# A nanobody at the strand surface of a BrnT toxin

A tyrosine, flanked by an isoleucine and a glutamate, sits on a strand at the heart of this site. The target is a BrnT family toxin from Pseudomonadota, and the binder is a nanobody that meets it with all three CDR loops and part of its framework.

Target sequence: MEITFDPAKDATNKRKHGCSLADAARFDWDTLIYEVDSRFDYGETRYRGLGYIGDRLHQVGFTFEGEAFRAISLRKANRREVRAYEQGNAST

Starting nanobody: EVQLVESGGGLVQPGGSLTLSCAASGSTSGIDVMAWYRQAPGKKRELVAGIDRGGIPYYMDSVKGRFTISRDNAKNSVYLQMNSLRAEDTAVYYCAAEDRNLYPFEWYWGQGTLVTVSS

Predicted complex (target, then binder):
Amino acid sequence: MEITFDPAKDATNKRKHGCSLADAARFDWDTLIYEVDSRFDYGETRYRGLGYIGDRLHQVGFTFEGEAFRAISLRKANRREVRAYEQGNAST
Amino acid sequence: EVQLVESGGGLVQPGGSLTLSCAASGSTSGIDVMAWYRQAPGKKRELVAGIDRGGIPYYMDSVKGRFTISRDNAKNSVYLQMNSLRAEDTAVYYCAAEDRNLYPFEWYWGQGTLVTVSS
Repeated sequence: MEITFDPAKDATNKRKHGCSLADAARFDWDTLIYEVDSRFDYGETRYRGLGYIGDRLHQVGFTFEGEAFRAISLRKANRREVRAYEQGNAST
Repeated sequence: EVQLVESGGGLVQPGGSLTLSCAASGSTSGIDVMAWYRQAPGKKRELVAGIDRGGIPYYMDSVKGRFTISRDNAKNSVYLQMNSLRAEDTAVYYCAAEDRNLYPFEWYWGQGTLVTVSS
């Protein structure tokens, strides 16, 4: 999986969330659940996803660039996101 | 509420092809992303491919070039064309749908259809 990101966005992400967008390379994309992020008109289709890095659930903001992901934001999932993710997987 | 019904699973030889179908029914106006997941015995469920309402697909690396996801928004249906099947593709395949009327990251799930790839 090829991951790209903007260094300026990476610096902002480190200040806000304490992790680098480069950490998206460690994301277990097989665990991904995602949705279209329609909160704003970004001029491109953007997505929000939940999935694991190691044993911690994370939320990633991203877009597709061909076959690559451009990571826009990355943070640990909050308690409601963890609950939603676990409820979706528990129903099977 | 939304119901998802998968079909098209079965037994196929390595190198063979199958087409999976999933039809959504009920209150479907809020559905955006539709996706296929699979779960092999003893493994966690994993994403295979997804497609948004605009038709933009995403594929896991393990299936790129072999599988094609498509959708028909008028029929609220999603399809997975599986070519060049391998033994490691053996799994129960689940259809899933994201709906903006649910809480973020809550999805509807089908009951699954079995694909067995064996000589």

All structures and binding effects here come from calculation, with no experiment behind them. Numbering runs sequentially along each chain and follows no antibody scheme. Every replacement is in the nanobody, and each design is built from and compared with the current lead, the best design so far.

## CDR3 and the target strand around Y34

The first design replaces P with Y at position 104, where proline brushes target E35 and A84. Predicted binding is reduced. The complex has no reliable pose, so contacts cannot explain the result, though proline's rigidity may help shape the loop.

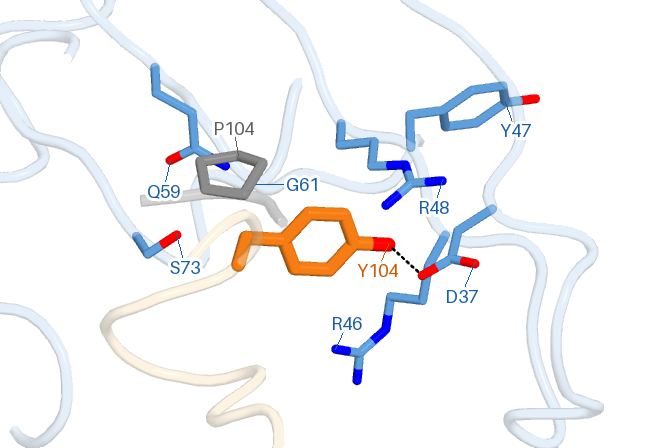
P to Y at position 104 near target R46, Y47 and R48, with the old binder overlaid on the new pose, the old side chain gray, the new one orange and target residues blue. Throughout, dashed lines are the polar contacts of just the one model drawn; the discussion ignores those that don't recur across predictions.

Next comes W to Y at position 107, whose indole rests on target Y34. This design underperforms in silico. Its placement is uncertain, leaving the cause unclear, and the starting nanobody remains the current lead.

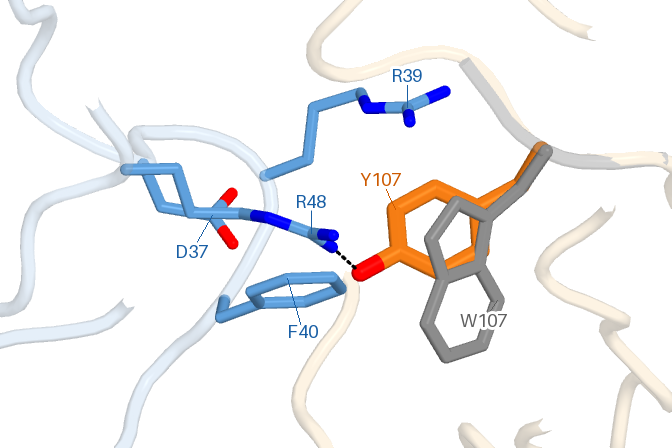
W to Y at position 107, with the old binder overlaid on the new pose near target D37, R39, F40 and R48.

E to S at position 98 changes a glutamate pressed against another, target E35. Predicted binding is greatly improved, and S98 is carried forward. The small, neutral serine only grazes target Y34 and E35, probably relieving repulsion between the acids. Binder D32 and R45 also gain hydrogen bonds to the target backbone at V36 and G88, respectively.

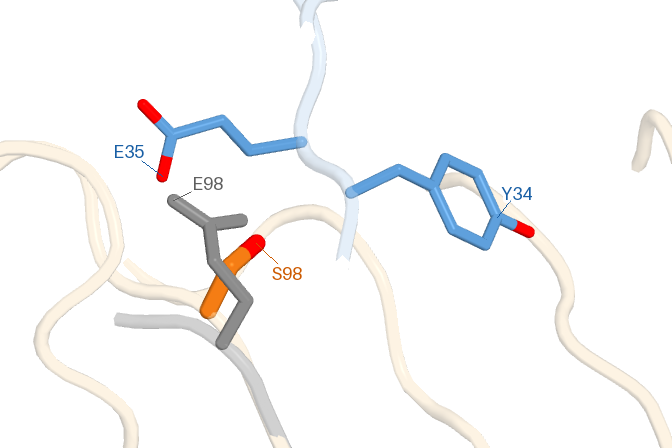
E to S at position 98, beside target Y34 and E35.

E to G at position 106 removes an acid in faint contact with target R80 and A84. Predicted binding is essentially unchanged, and the current lead keeps E106. Glycine just reaches target E35, and the result suggests that this side chain contributes little here.

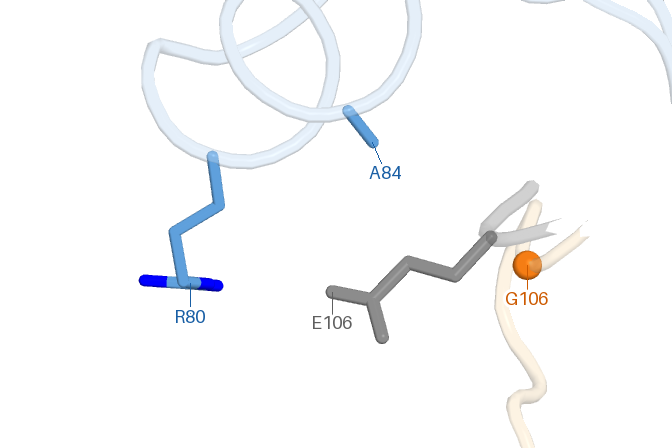
E to G at position 106, with target R80 and A84.

## The pocket by target L50 and the CDR2 patch

One design pairs Y to L at position 58 with F to E at position 105. In CDR2, Y58 lies against target M1, F64 and F69. In CDR3, F105 nestles among target E35, R48, G49, L50, Q59 and E81, with a backbone hydrogen bond to E35. The pair is disfavored by the calculation. L58 meets target Y34, F64 and F69, while E105 forms a salt bridge with target R80 but sits near the like charge of E81. Vacating the pocket is a plausible cost, although neither replacement is isolated.

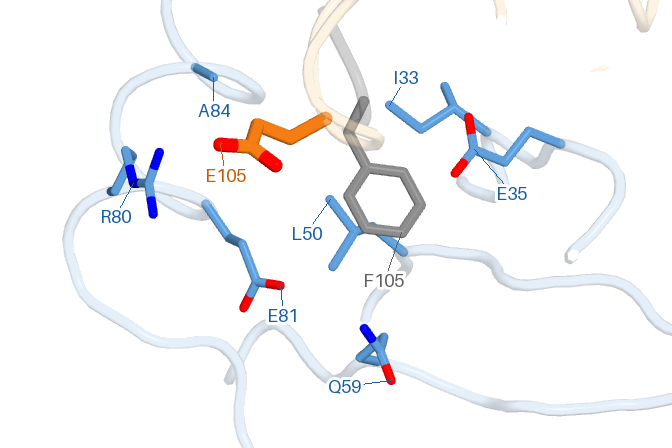
F to E at position 105, with target E35, L50, R80 and E81.

Y to D at position 103 exchanges a CDR3 ring that leans on target R80. By the model, this design is less likely to bind. Aspartate finds no lasting partner, so an acid evidently need not pair with a nearby arginine. Either the missing ring or the added charge could be responsible.

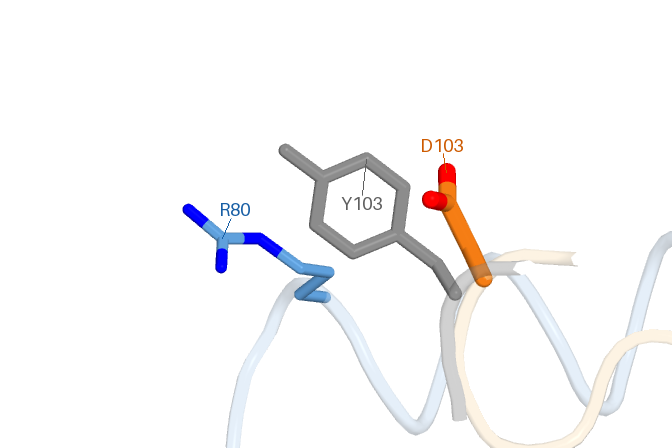
Y to D at position 103, with target R80.

I to Y at position 56, a CDR2 contact with target F64, accompanies F to M at position 105 in the pocket. Together they underperform in silico. Y56 still touches F64, and M105 keeps the backbone bond and much of the packing, so the contacts offer no clear explanation. Flexible methionine may fill the space less well than a flat ring.

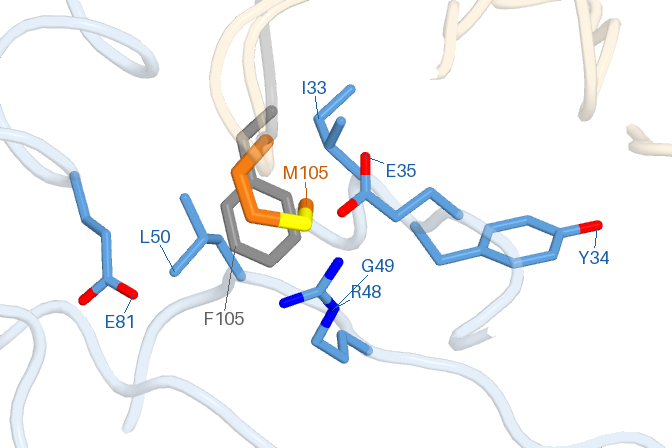
F to M at position 105, among target E35, R48, G49 and L50.

G to V at position 50 enlarges a CDR2 residue that skims target Y34, while F to L at position 105 shrinks the pocket residue. The combination is predicted to be severely damaging. No dependable pose emerges; crowding at 50 and underfilling at 105 are both possible.

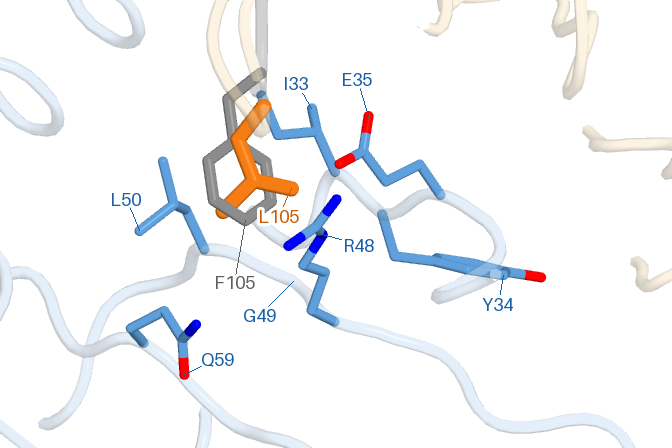
F to L at position 105, with target Y34, E35, R48 and L50.

## Loop contacts along target I33 to V36

P to N at position 57, which has no steady target partner, is combined with W to Y at position 107, which now rests on target I33 and Y34. The calculation favors this design, and both replacements enter the current lead. N57 also lacks a steady partner, while Y107 preserves the packing and adds a hydrogen bond to the backbone of Y34. That bond may help, but the same tyrosine is disfavored in the starting nanobody. Its value may depend on S98 or N57, or N57 may contribute indirectly.

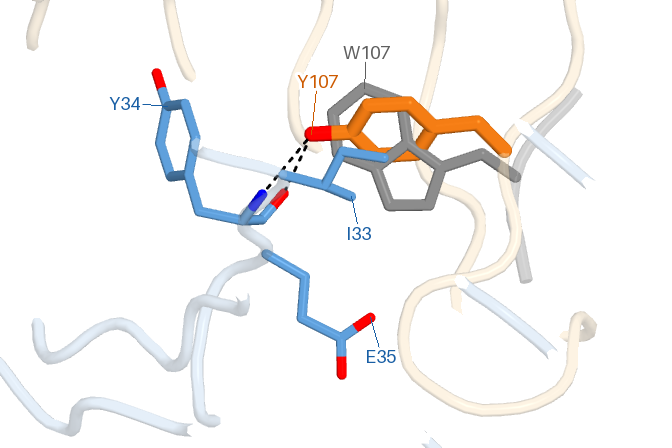
W to Y at position 107, beside target I33, Y34 and E35.

D to I at position 32 alters a CDR1 residue that touches target V36 and hydrogen-bonds to its backbone. With it comes F to Y at position 105, adding a hydroxyl to the pocket ring. Predicted binding is sharply reduced, and the nanobody cannot be placed with confidence. Isoleucine's side chain cannot hydrogen-bond, and the pocket may lack room for a hydroxyl.

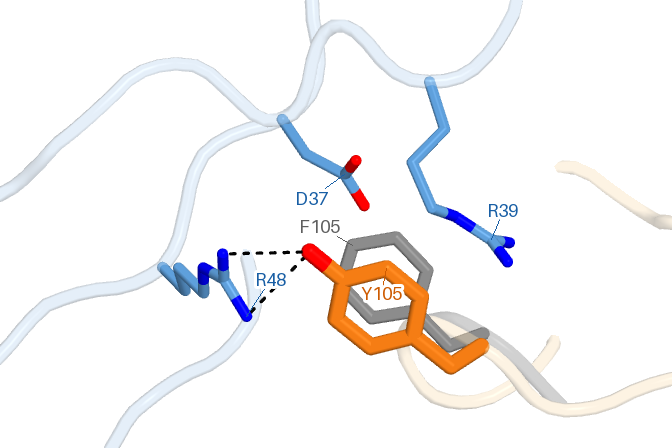
F to Y at position 105, with the old binder overlaid on the new pose near target D37, R39 and R48.

Another design makes V to M at position 33, against target Y34 and E35, and Y to Q at position 103, against target R80. It is disfavored by the calculation. M33 extends its contacts to target V36, Q103 has no stable partner, and binder Y107 loses its packing on Y34. The longer methionine may disturb its neighbors' fit.

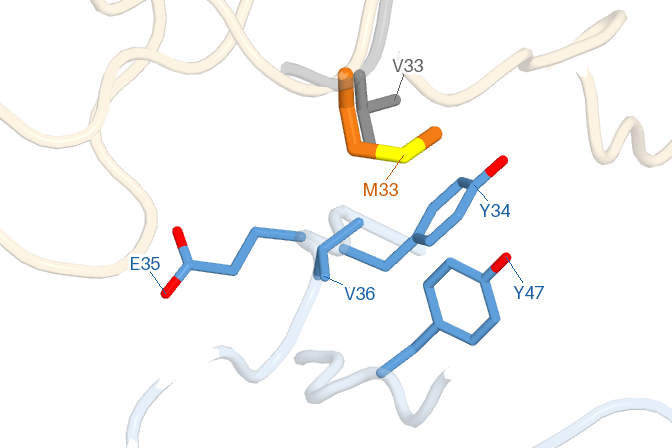
V to M at position 33, with target Y34, E35, V36 and Y47.

F to Y at position 105, in the pocket, is now paired with E to L at position 106, which lightly touches target A84 and Q87. This design is far less likely to bind, by the model, and its pose is unresolved. Both designs containing Y105 fare poorly, which casts suspicion on the hydroxyl without isolating it.

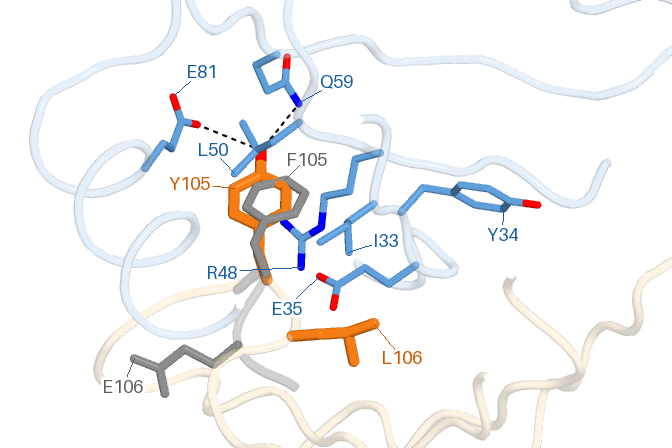
F to Y at position 105 and E to L at position 106, with target E35, R48, L50 and E81.

## CDR2 and its neighbors around target Y34, Y47 and F64

D to I at position 52 removes a hydrogen-bond partner of target Y47, and F to K at position 105 swaps the pocket ring for a charged chain. The calculation strongly disfavors the pair and yields no trustworthy pose. Losing the bond and burying a charge could each be costly.

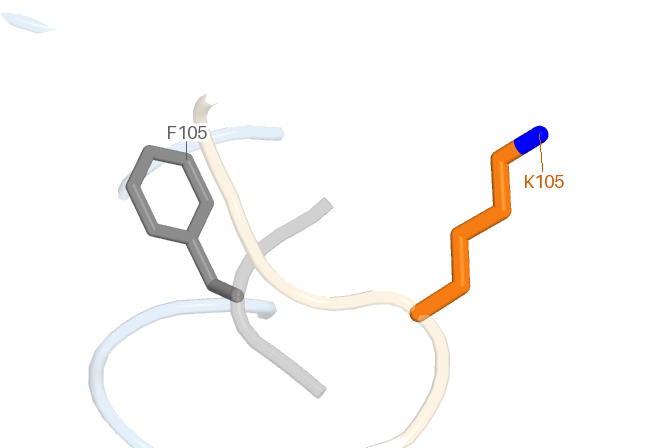
F to K at position 105, with the old binder overlaid on the new pose and no target residue near enough to draw.

D to K at position 32 reverses the charge beside target V36, while G to F at position 50 adds a ring where glycine skims target Y34. Predicted binding falls steeply. With no settled pose, a lost backbone bond and crowding near Y34 remain conjectures.

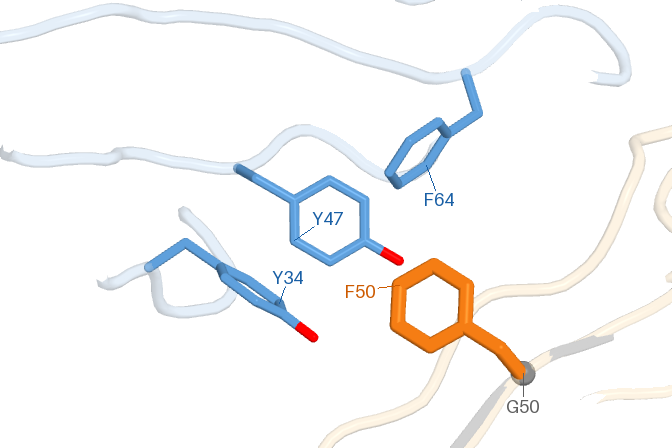
G to F at position 50, with the old binder overlaid on the new pose near target Y34, Y47 and F64.

Y to L at position 58, on target M1, F64 and F69, returns alongside Y to P at position 103, on target R80. This design outperforms the current lead in silico and takes its place. L58 settles against target Y34 and F64, binder I56 gains target T45, and binder M60 gains target M1 and W29. P103 makes no steady contact, so the ring on R80 appears dispensable. Leucine may suit the aromatic patch and proline may stiffen CDR3, but their contributions cannot be separated.

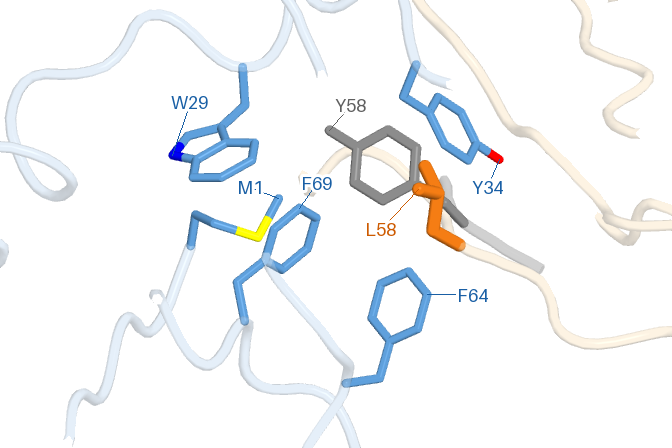
Y to L at position 58, with target M1, W29, Y34, F64 and F69.

V to L at position 33 lengthens the side chain lying on target Y34 and E35. The replacement is predicted to be tolerated, with no clear gain, so V33 stays. Leucine keeps Y34 but gives up E35, perhaps offset by new packing of binder Y37 and W109 on target I33.

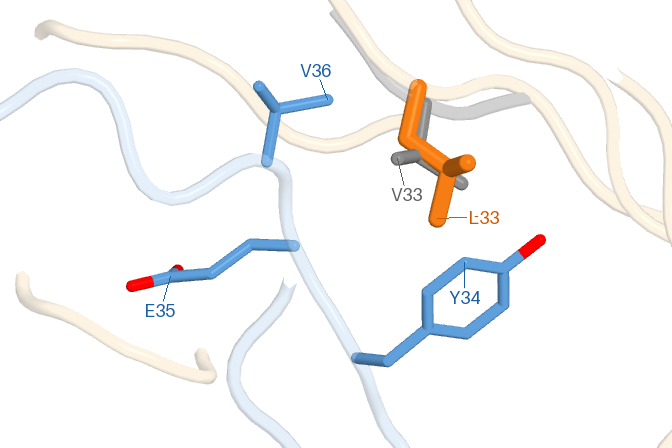
V to L at position 33, beside target Y34, E35 and V36.

D to G at position 52 removes the side chain bonded to target Y47. Its companion, Y to F at position 107, alters a residue that lies on target I33 and Y34 and hydrogen-bonds with Y34 and N89. Predicted binding is reduced. G52 has no lasting contact, and F107 keeps the packing without the hydrogen bonds. Polar contacts therefore seem useful at one or both positions.

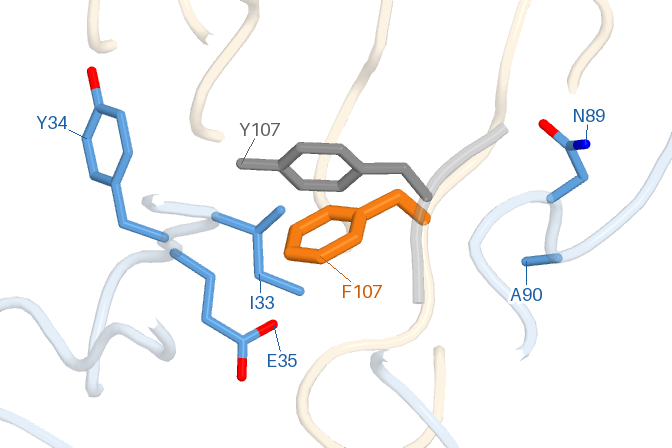
Y to F at position 107, with target I33, Y34, E35 and N89.

## The whole interface

The best design overall carries P to N at position 57, Y to L at 58, E to S at 98, Y to P at 103 and W to Y at 107. Its predicted binding is greatly improved over the start, and its interface is modelled with confidence.

Final nanobody: EVQLVESGGGLVQPGGSLTLSCAASGSTSGIDVMAWYRQAPGKKRELVAGIDRGGINLYMDSVKGRFTISRDNAKNSVYLQMNSLRAEDTAVYYCAASDRNLPPFEYYWGQGTLVTVSS

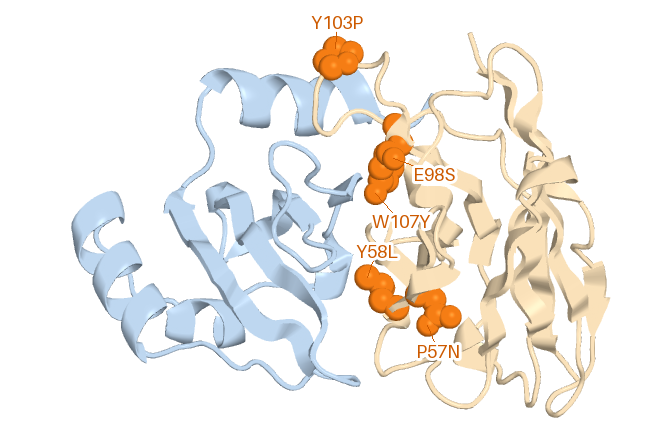
The final complex, with the target pale blue, the binder pale orange and side chains that differ from the start as orange spheres.

The predictions favor a small, neutral residue at binder position 98, facing target E35; this is the clearest single gain. They also favor phenylalanine at 105 in the pocket by target L50. Every design that replaces it underperforms, although each also carries a second replacement.

Around these, the preferred binder offers aliphatic side chains at 33, 56 and 58 to target Y34 and F64, aspartate at 52 to target Y47, and aspartate at 32 beside target V36. Tyrosine at 107 supplies packing and hydrogen bonding in the company of S98 and N57. In the modelled framework, Y37 and L47 bond to the target backbone, while K44 and K64 form salt bridges with target D28 and E67, respectively.

The predictions argue against an acid at binder position 98 or 103 and against tyrosine in place of P104. Less directly, they discourage bulk at 50 and a charge or hydroxyl at 105.